The target was a DUF4406 domain-containing protein from an unclassified Caudoviricetes virus.

Target sequence: MIIYLAGKITGNPEYRKQFAAAKAELEAEGHIVLNPAELPEGMSPAAYMRICFAMIDTADELRVIRGWERSSGATLEVPYCIYIGKPVRNVYGQRVGVGVE

Starting minibinder: GNNNDDDDEDDEEYKEWYREVIRLVLEVIKAILKLVEKDGDDEEKIRKEAKKLKRKLVDKVAEYTDDDDDVEDFREMVEVFFERLFRRALRALQ

Structure prediction before any mutation:
């Protein structure tokens, strides 16, 4: 599968390590990983989000990294995936509750 | 595990906030889809209604943070989000 990773980057000093570890595990399972943490620093929020939505449109599903609930970007990306019918799961492939029940 | 009461308080308030934001974003998506389906060629009405919905989203995030830079960053992301939603909604009408 092609998997997009979502999680908190701004204000999270461990983000590169967290995203890299998740990517490595998913690649070992044979997935292709679209990793926004590898994007260059210094882009505007608009430029960053345009790239991220293109990755999401390309991916088969979105997987969230622990602490993703603190990401304002993920608050847009997760319901976007729900709207377009793409699964939202944690890095272990388990469905996550998003509070829409 | 579950023995850290101070951390639990922050975590619970934060979980409530993100649930409210996600719920609001889903309602915004539904509103955009209805707007496009009903008035898809009325660009003036679409802009007017979209402006209201964007403001709702930005105001919700502003309730959580006092940092004007975080709010402004989110405002930019919301603009891109709406561009994406409208493009997809119009494509779905084809």
């Amino acid at each position: 599968m092609i998997i997009y990773l979502a999680g908190k980057i701004t204000g999270n000093p461990e983000y590169r390590k967290q995203f890299a570890a998740a990517k490595a595990e998913l690649e070992a399972e044979g997935h292709i990983v679209l990793n926004p943490a590898e994007l260059p620093e210094g882009m505007s929020p608009a430029a960053y989000m345009r790239i991220c939505f293109a990755m999401i449109d390309t991916a088969d599903e979105l997987r969230v990294i622990r602490g993703w609930e603190r990401s304002s970007g993920a608050t847009l990306e997760v319901p976007y995936c729900i709207y377009i019918g793409k699964p939202v799961r944690n890095v272990y492939g388990q469905r996550v509750g998003v509070g829409v029940e | 595990g579950n023995n850290n009461d101070d951390d639990d308080e922050d975590d619970e308030e934060y979980k409530e906030w993100y649930r409210e934001v996600i719920r609001l974003v889903l309602e915004v998506i539904k509103a955009i889809l209805k707007l496009v389906e009903k008035d898809g060629d009325d660009e003036e009405k679409i802009r007017k209604e979209a402006k209201k919905l964007k403001r709702k989203l930005v105001d919700k995030v502003a309730e959580y943070t006092d940092d004007d830079d975080d709010v402004e960053d989110f405002r930019e992301m919301v603009e891109v989000f709406f561009e994406r939603l409208f493009r997809r909604a119009l494509r779905a009408l084809q």

All of the structures and binding effects described here were predicted by computer, and none was measured.

The R23A/E76S mutant's predicted grip on the target was no tighter or looser than before. On the binder's first helix, Arg23 had hydrogen-bonded to the backbone of target Gly99, whereas alanine made no lasting contact. On its third helix, Glu76 had rested on target Pro45 and bonded to the backbone of Ala46, and serine only grazed them. Neither bond appeared essential, and the starting design remained the incumbent, the best so far.

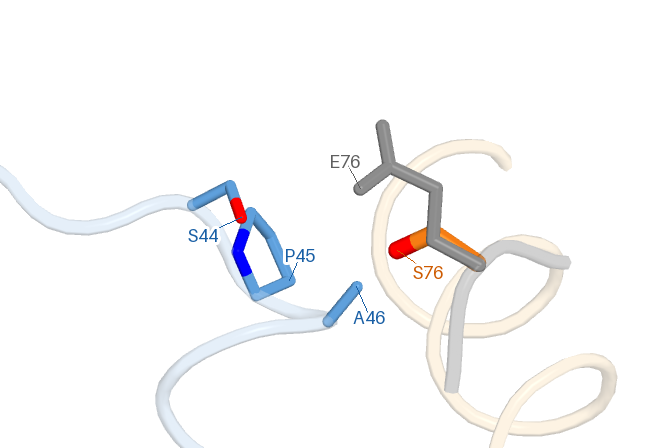
E76S beside target Ser44, Pro45 and Ala46, with the old side chain in gray, the new one in orange and the target's residues in blue. Dashes in these pictures mark polar contacts in a single prediction; only those that persist from model to model count as bonds in the text.

After I29L/V80W, the binder was predicted to bind far more loosely. Leu29, on the first helix, kept the isoleucine's contact with target Tyr83 but lost Pro79. Trp80, on the third, touched the same target residues as valine: Ala46, Met49, Arg50 and Phe53. Farther along, binder Arg84 and Arg88 came off target Tyr80, so the bulky indole may have propped the helix away from the surface.

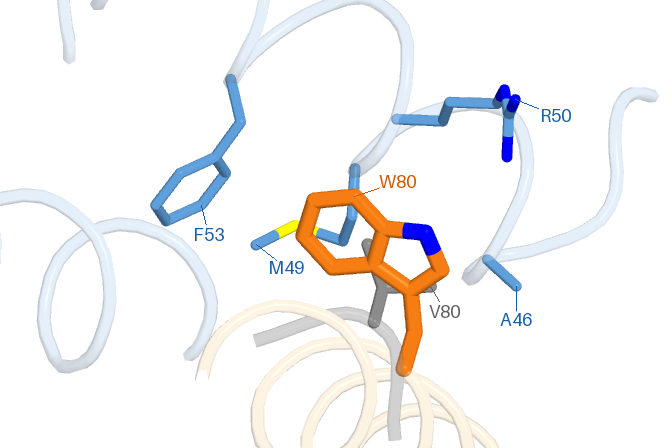
V80W among target Ala46, Met49, Arg50 and Phe53.

One would expect the W17H/F74S/R88Y mutant to bind much more weakly than the incumbent. Binder Trp17 had only brushed the target, and histidine made no steady contact. The third helix lost more. Phe74 had covered target Ser72 and Leu76, while serine scarcely reached Ser72. Tyr88 still lay against target Tyr83 and Ile84 but could not reproduce the arginine's salt bridge to Asp57. Either loss could have contributed.

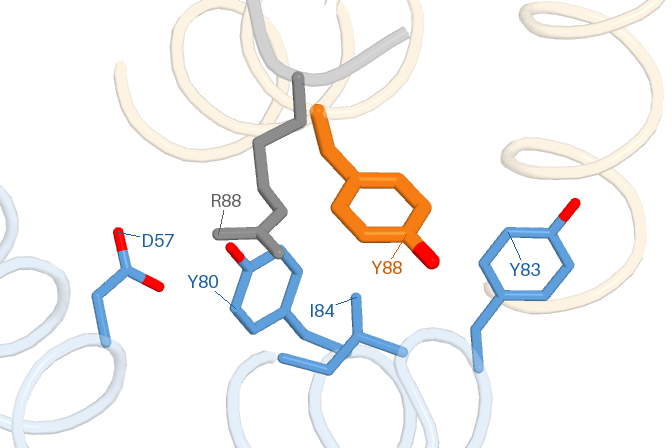
R88Y with target Asp57, Tyr80, Tyr83 and Ile84.

Computationally, the binder carrying L33V/F81M bound favorably compared with the incumbent. Val33, on the first helix, touched target Tyr83 as leucine had. Met81, on the third, retained the phenylalanine's contacts with target Phe53 and Leu76 but let go of Tyr80. Meanwhile binder Leu26 and Lys30 gained target Tyr83, and binder Ile29 reached target Tyr80. The slimmer side chains may have let the first helix settle against these tyrosines. This mutant became the incumbent, and both substitutions were carried forward.

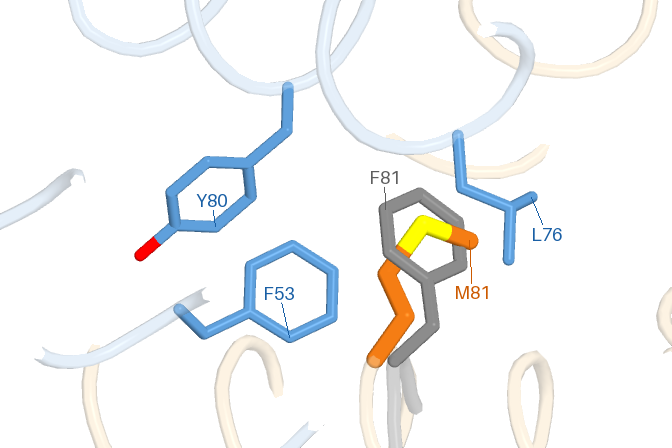
F81M with target Phe53, Leu76 and Tyr80.

For L26F/R88H, the predicted binding outlook was negative. Binder Leu26, midway along the first helix, had met target Ile82, Tyr83 and Val100, and phenylalanine added Pro79. His88, however, lost steady contact altogether, giving up the arginine's salt bridge to target Asp57 and its packing against Tyr80 and Ile84. Histidine is shorter and mostly uncharged, which made it the more obvious suspect.

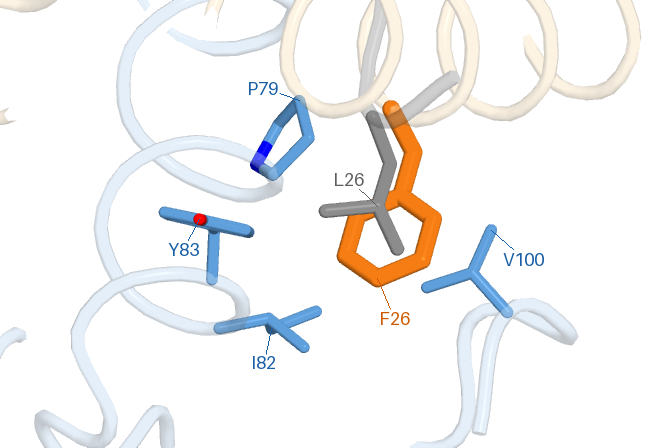
L26F with target Pro79, Ile82, Tyr83 and Val100.

The E76Q/M77S/R88P mutant's modelled grip was looser than the incumbent's. All of these sites lay on the binder's third helix. Gln76 preserved the glutamate's contacts, but Ser77 reached only target Met49, where methionine had also spanned Pro45, Ser72 and Gly73. Pro88 abandoned the salt bridge to target Asp57 and, lacking a backbone NH, may also have disturbed the helix.

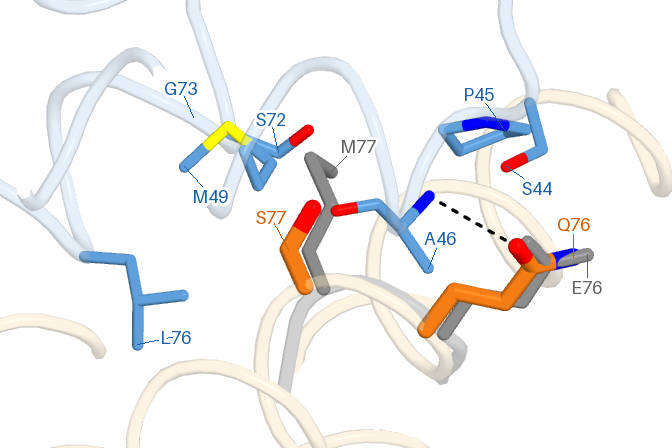
M77S and E76Q near target Pro45, Ala46, Met49, Ser72 and Gly73.

After Y14Q/L26I, the binder was predicted to bind more loosely. Early in its first helix, Tyr14 had lain against target Glu69 and Arg70 and hydrogen-bonded to the Glu69 backbone, and glutamine held none of this. Binder Ile26 touched only target Pro79, in place of the leucine's Ile82, Tyr83 and Val100. The helix thus seemed to lose support at separate points along its length.

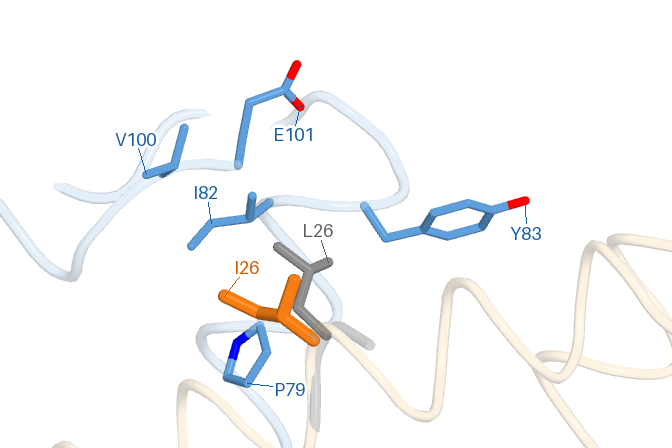
L26I with target Pro79, Ile82, Tyr83 and Val100.

One would expect Y14A/V80P to bind the target more weakly than the incumbent. Binder Ala14 still touched target Arg70 but lost Glu69. Binder Pro80 kept all of the valine's neighbors, yet the nearby Glu76 lost its hydrogen bond to target Ala46. A proline within the third helix could have distorted the backbone, although the missing tyrosine might equally have been responsible.

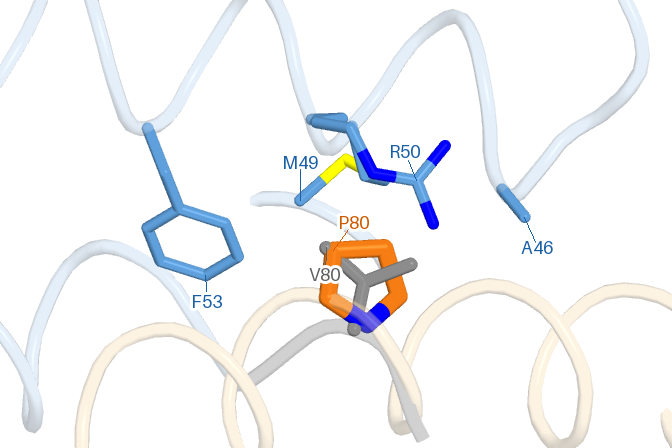
V80P among target Ala46, Met49, Arg50 and Phe53.

In the calculations, Y14W/F74M/R88Y bound very unfavorably compared with the incumbent. Binder Trp14 kept target Arg70 but not Glu69, while Met74 met target Ser72 and Leu76 just as phenylalanine had. Binder Tyr88 again forfeited the bridge to target Asp57. Both mutants containing R88Y had fared very poorly, but both had also replaced binder Phe74, so the effects could not be separated.

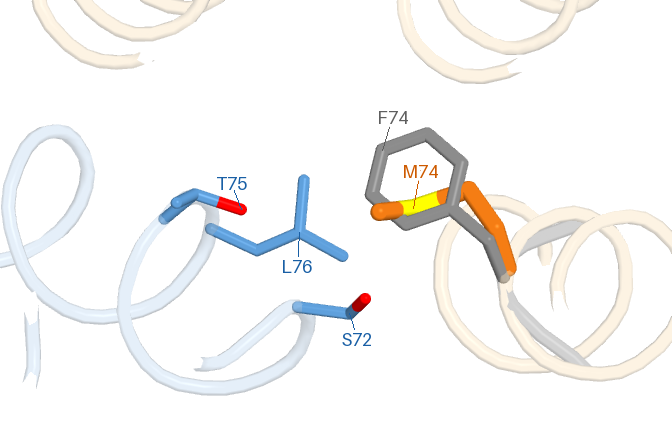
F74M with target Ser72, Thr75 and Leu76.

The computed binding outlook for L26Y/V33Y/M77F was neutral. On the binder's first helix, Tyr26 added target Pro79 to the leucine's contacts, and Tyr33 stayed on target Tyr83. On the third, Phe77 kept target Pro45, Met49 and Gly73 while trading Ser72 for Leu76. These sites apparently had room for aromatic rings, though the added bulk brought no net benefit and the incumbent stayed.

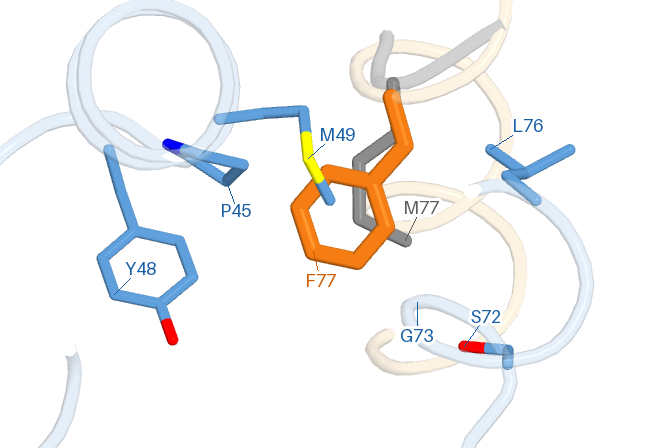
M77F with target Pro45, Met49, Ser72, Gly73 and Leu76.

The K30G/D73E/R84E mutant was predicted to hold the target more loosely. Gly30 removed the first-helix lysine that had leaned on target Tyr83, while binder Glu73 touched target Pro45 as aspartate had. On the third helix, Glu84 still lay against target Phe53 and Tyr80, but it put a negative charge beside Asp57, where arginine had formed a salt bridge. Swapping attraction for repulsion plausibly contributed.

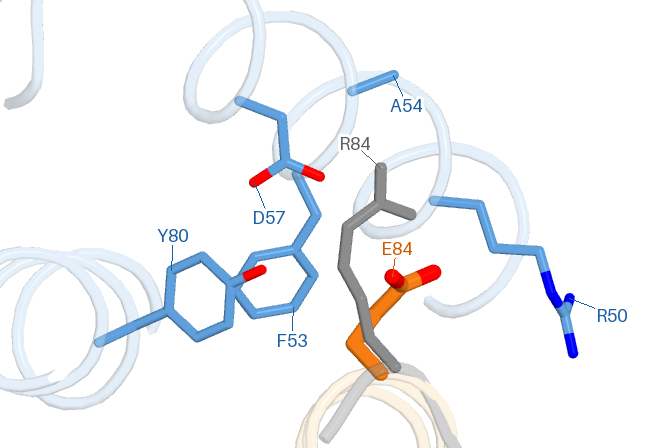
R84E with target Phe53, Asp57 and Tyr80.

After Y14V/Y18D/R19L, the binder was expected to bind much more loosely. On its first helix, Leu19 made fuller contact with target Val98 than arginine had. But Val14 lost target Arg70 and the backbone bond to Glu69, and Asp18 lost the tyrosine's contact with target Trp68. The aspartate also sat against target Glu69, so like charges may have compounded the removal of both rings.

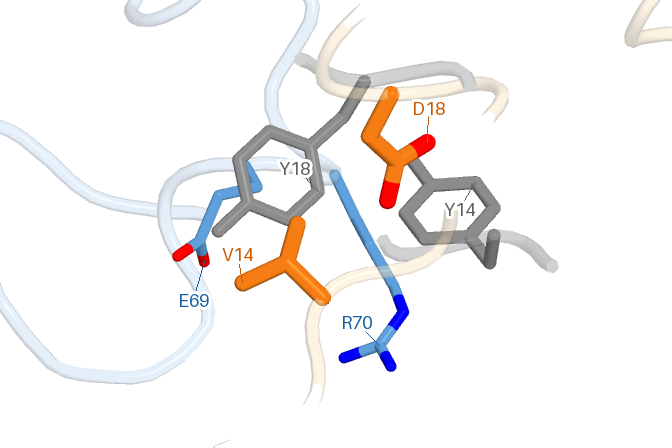
Y14V and Y18D near target Glu69 and Arg70, with the old binder laid onto the new pose.

One would expect Y14T/K30N/E76T to bind more weakly than the incumbent. Binder Thr14 and Thr76 stayed beside their old partners but no longer hydrogen-bonded to the backbones of target Glu69 and Ala46, respectively. Binder Asn30 only skimmed target Tyr83, and Ile29 slipped off target Pro79 and Tyr80. Since the Ala46 bond had seemed dispensable earlier, the first helix's losses were the likelier explanation.

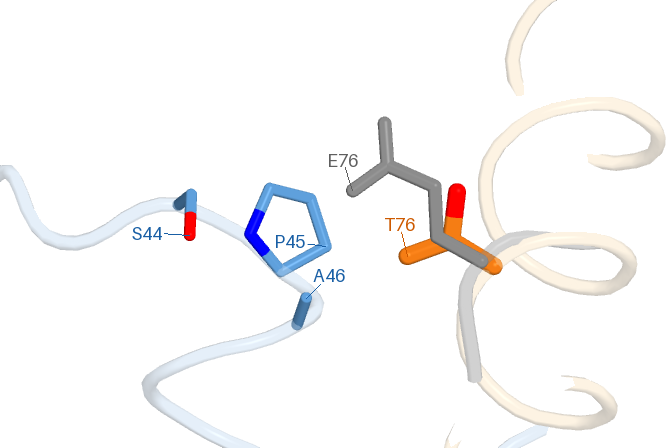
E76T beside target Ser44, Pro45 and Ala46.

Computationally, L26M/V80T/R84M bound unfavorably compared with the incumbent. Binder Met26 exchanged target Val100 for Pro79. Binder Thr80, shaped like valine but more polar, kept target Met49 and Arg50 while losing Ala46 and Phe53. Binder Met84 preserved the arginine's packing on target Phe53 and Tyr80 but had no charge to offer Asp57. The third helix had seemingly given up both nonpolar fit and electrostatic attraction.

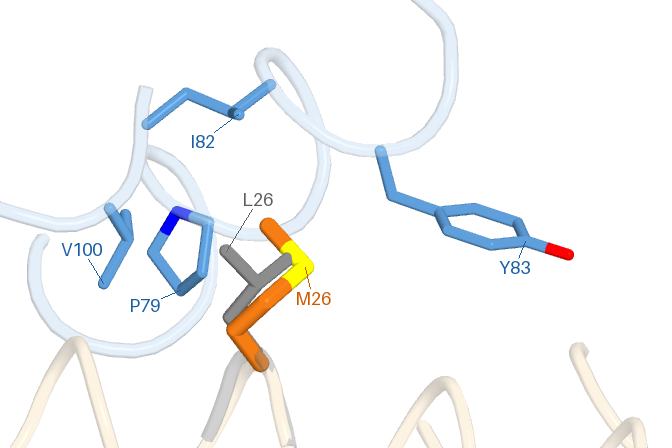
L26M with target Pro79, Ile82, Tyr83 and Val100.

For V25P/R84Q/R88M, the modelled binding outlook was negative. Pro25 put a helix breaker inside the binder's first helix and kept target Pro79 but not Leu76. On the third helix, Gln84 hydrogen-bonded to target Asp57 and Tyr80, and Met88 rested on target Tyr83 and Ile84. Asp57 was left without either arginine partner, and neutral hydrogen bonds may have been a poor replacement.

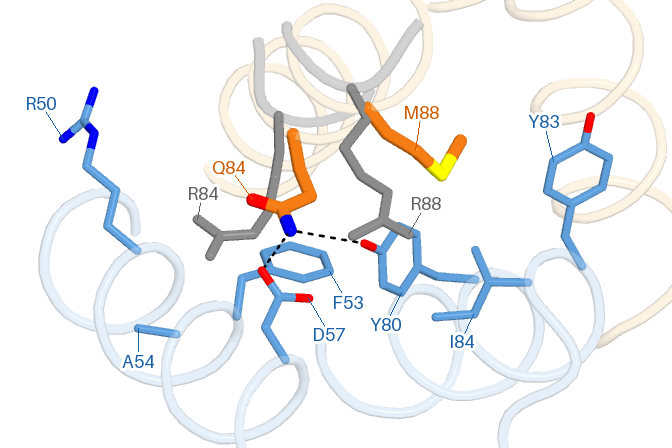
R84Q and R88M with target Phe53, Asp57, Tyr80, Tyr83 and Ile84.

The V25Y/V33I/L85V mutant's predicted grip was far looser than the incumbent's. Binder Tyr25 added target Thr75 to the valine's Leu76 and Pro79. Binder Ile33 remained on target Tyr83, and Val85, on the third helix, touched Tyr83 as well as Tyr80. These contacts did not explain the drop. However, binder Ile22, Leu26 and Ile29 each lost an aromatic partner on the target, suggesting that the large ring had displaced the first helix.

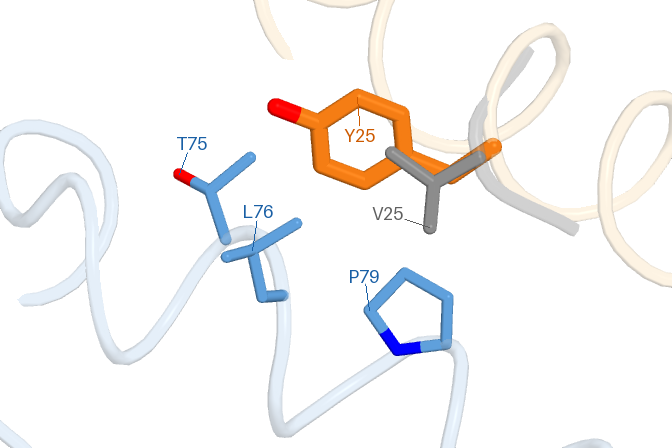
V25Y with target Thr75, Leu76 and Pro79.

After Y18A/V21I/V78A, the binder was predicted to bind tighter. On its first helix, Ala18 kept target Glu69 but gave up Trp68, while Ile21 sat properly against target Thr75, which valine had only grazed. On the third, Ala78 still touched target Leu76. Binder Lys15, Ile22 and Met81 gained target Glu69, Thr75 and Tyr80, respectively, although Tyr14 lost its backbone bond. Redistributing bulk may have improved the fit around Thr75, and alanine avoided the charge that aspartate had brought to position 18. All three substitutions were carried forward in the new incumbent.

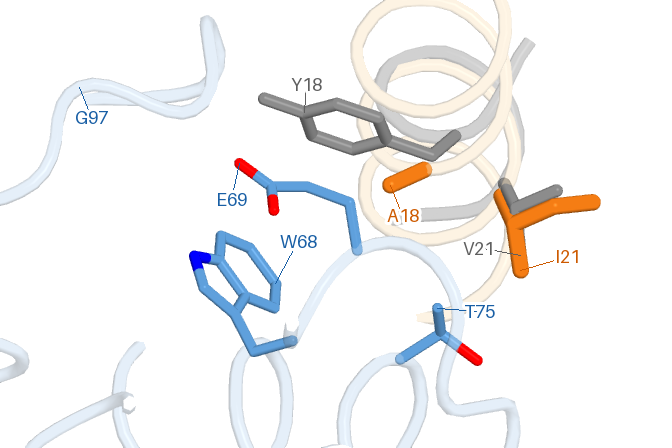
Y18A and V21I with target Trp68, Glu69, Thr75 and Gly97.

One would expect D10T/D70Q to bind about as tightly as that incumbent. Binder Thr10, on the first helix, brushed target Arg70 as lightly as aspartate had. Neither aspartate nor glutamine at binder position 70, on the third helix, made steady contact. These peripheral charges appeared to matter little, and the substitutions were not kept.

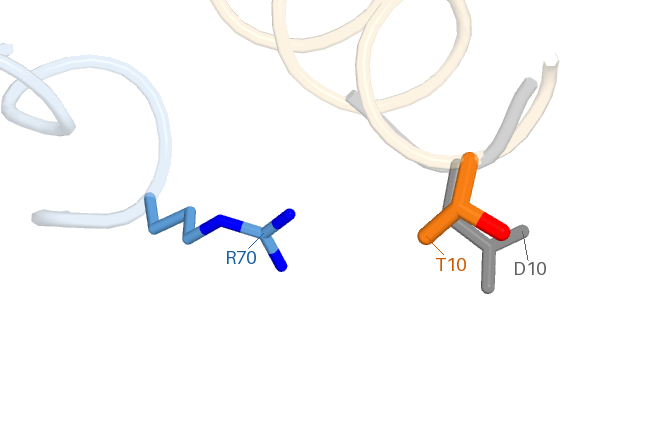
D10T near target Arg70.

Computationally, L26A/R84Q bound unfavorably compared with the incumbent. Binder Ala26 kept target Val100 but fell short of Tyr83, which binder Lys30 also left. Binder Gln84 still packed against target Phe53 and Tyr80, but offered Asp57 a hydrogen bond in place of a salt bridge. Binder Arg88 formed a bridge to Asp57, apparently without making up for the losses.

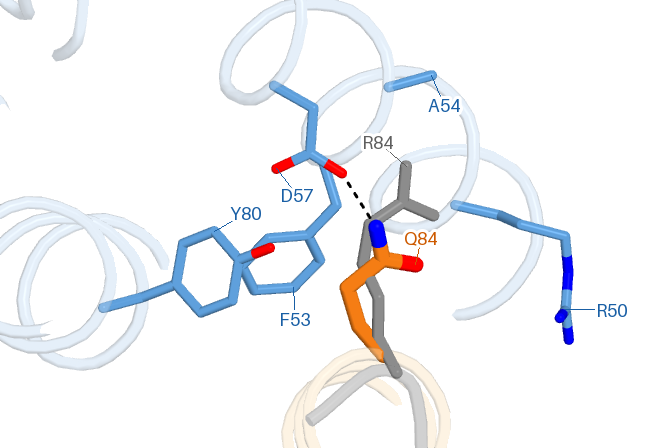
R84Q with target Phe53, Asp57 and Tyr80.

The best design overall combined L33V/F81M with Y18A/V21I/V78A. It was predicted to bind far better than the starting design, and its interface was modelled with confidence.

Final sequence: GNNNDDDDEDDEEYKEWAREIIRLVLEVIKAIVKLVEKDGDDEEKIRKEAKKLKRKLVDKVAEYTDDDDDVEDFREMAEVMFERLFRRALRALQ

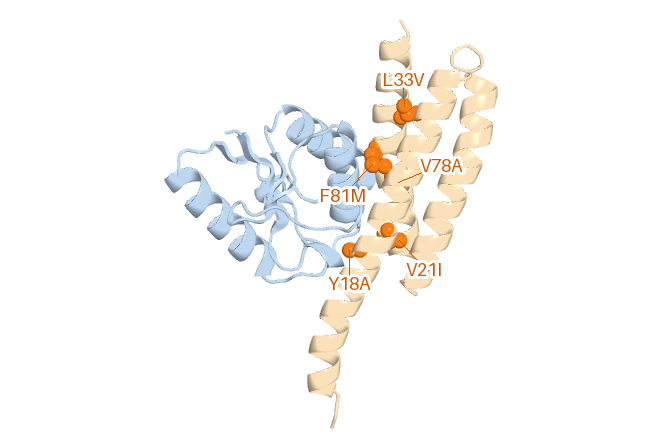
The final complex, with the target in pale blue, the binder in pale orange and the side chains that differ from the start as orange spheres.

The predictions favored a pair of binder helices laying modestly sized nonpolar side chains along the target's helical surface from Thr75 to Tyr83. On the first helix, these were Ile21, Ile22, Val25, Leu26, Ile29 and Val33. On the third, binder Phe74, Ala78 and Met81 gathered around target Leu76, Leu85 met the target's Tyr80 and Tyr83, and Met77 and Val80 covered the patch around target Met49. Binder positions 26, 33 and 77 accepted rings in one combination, whereas positions 25 and 80 did best with valine.

At the edges, the predictions favored tyrosine at binder position 14, against target Arg70, and a small neutral residue at 18, beside target Glu69. They also favored arginine at binder positions 84 and 88, near target Asp57. Every mutant replacing either arginine fared worse, although only Arg84 bridged to Asp57 in the final model.

The features to avoid were acidic side chains facing target Asp57 or Glu69, prolines within the binding helices, large rings at binder positions 25 and 80, and serine in place of binder Phe74 or Met77. Because every mutant carried several substitutions, these preferences remained inferences from combinations.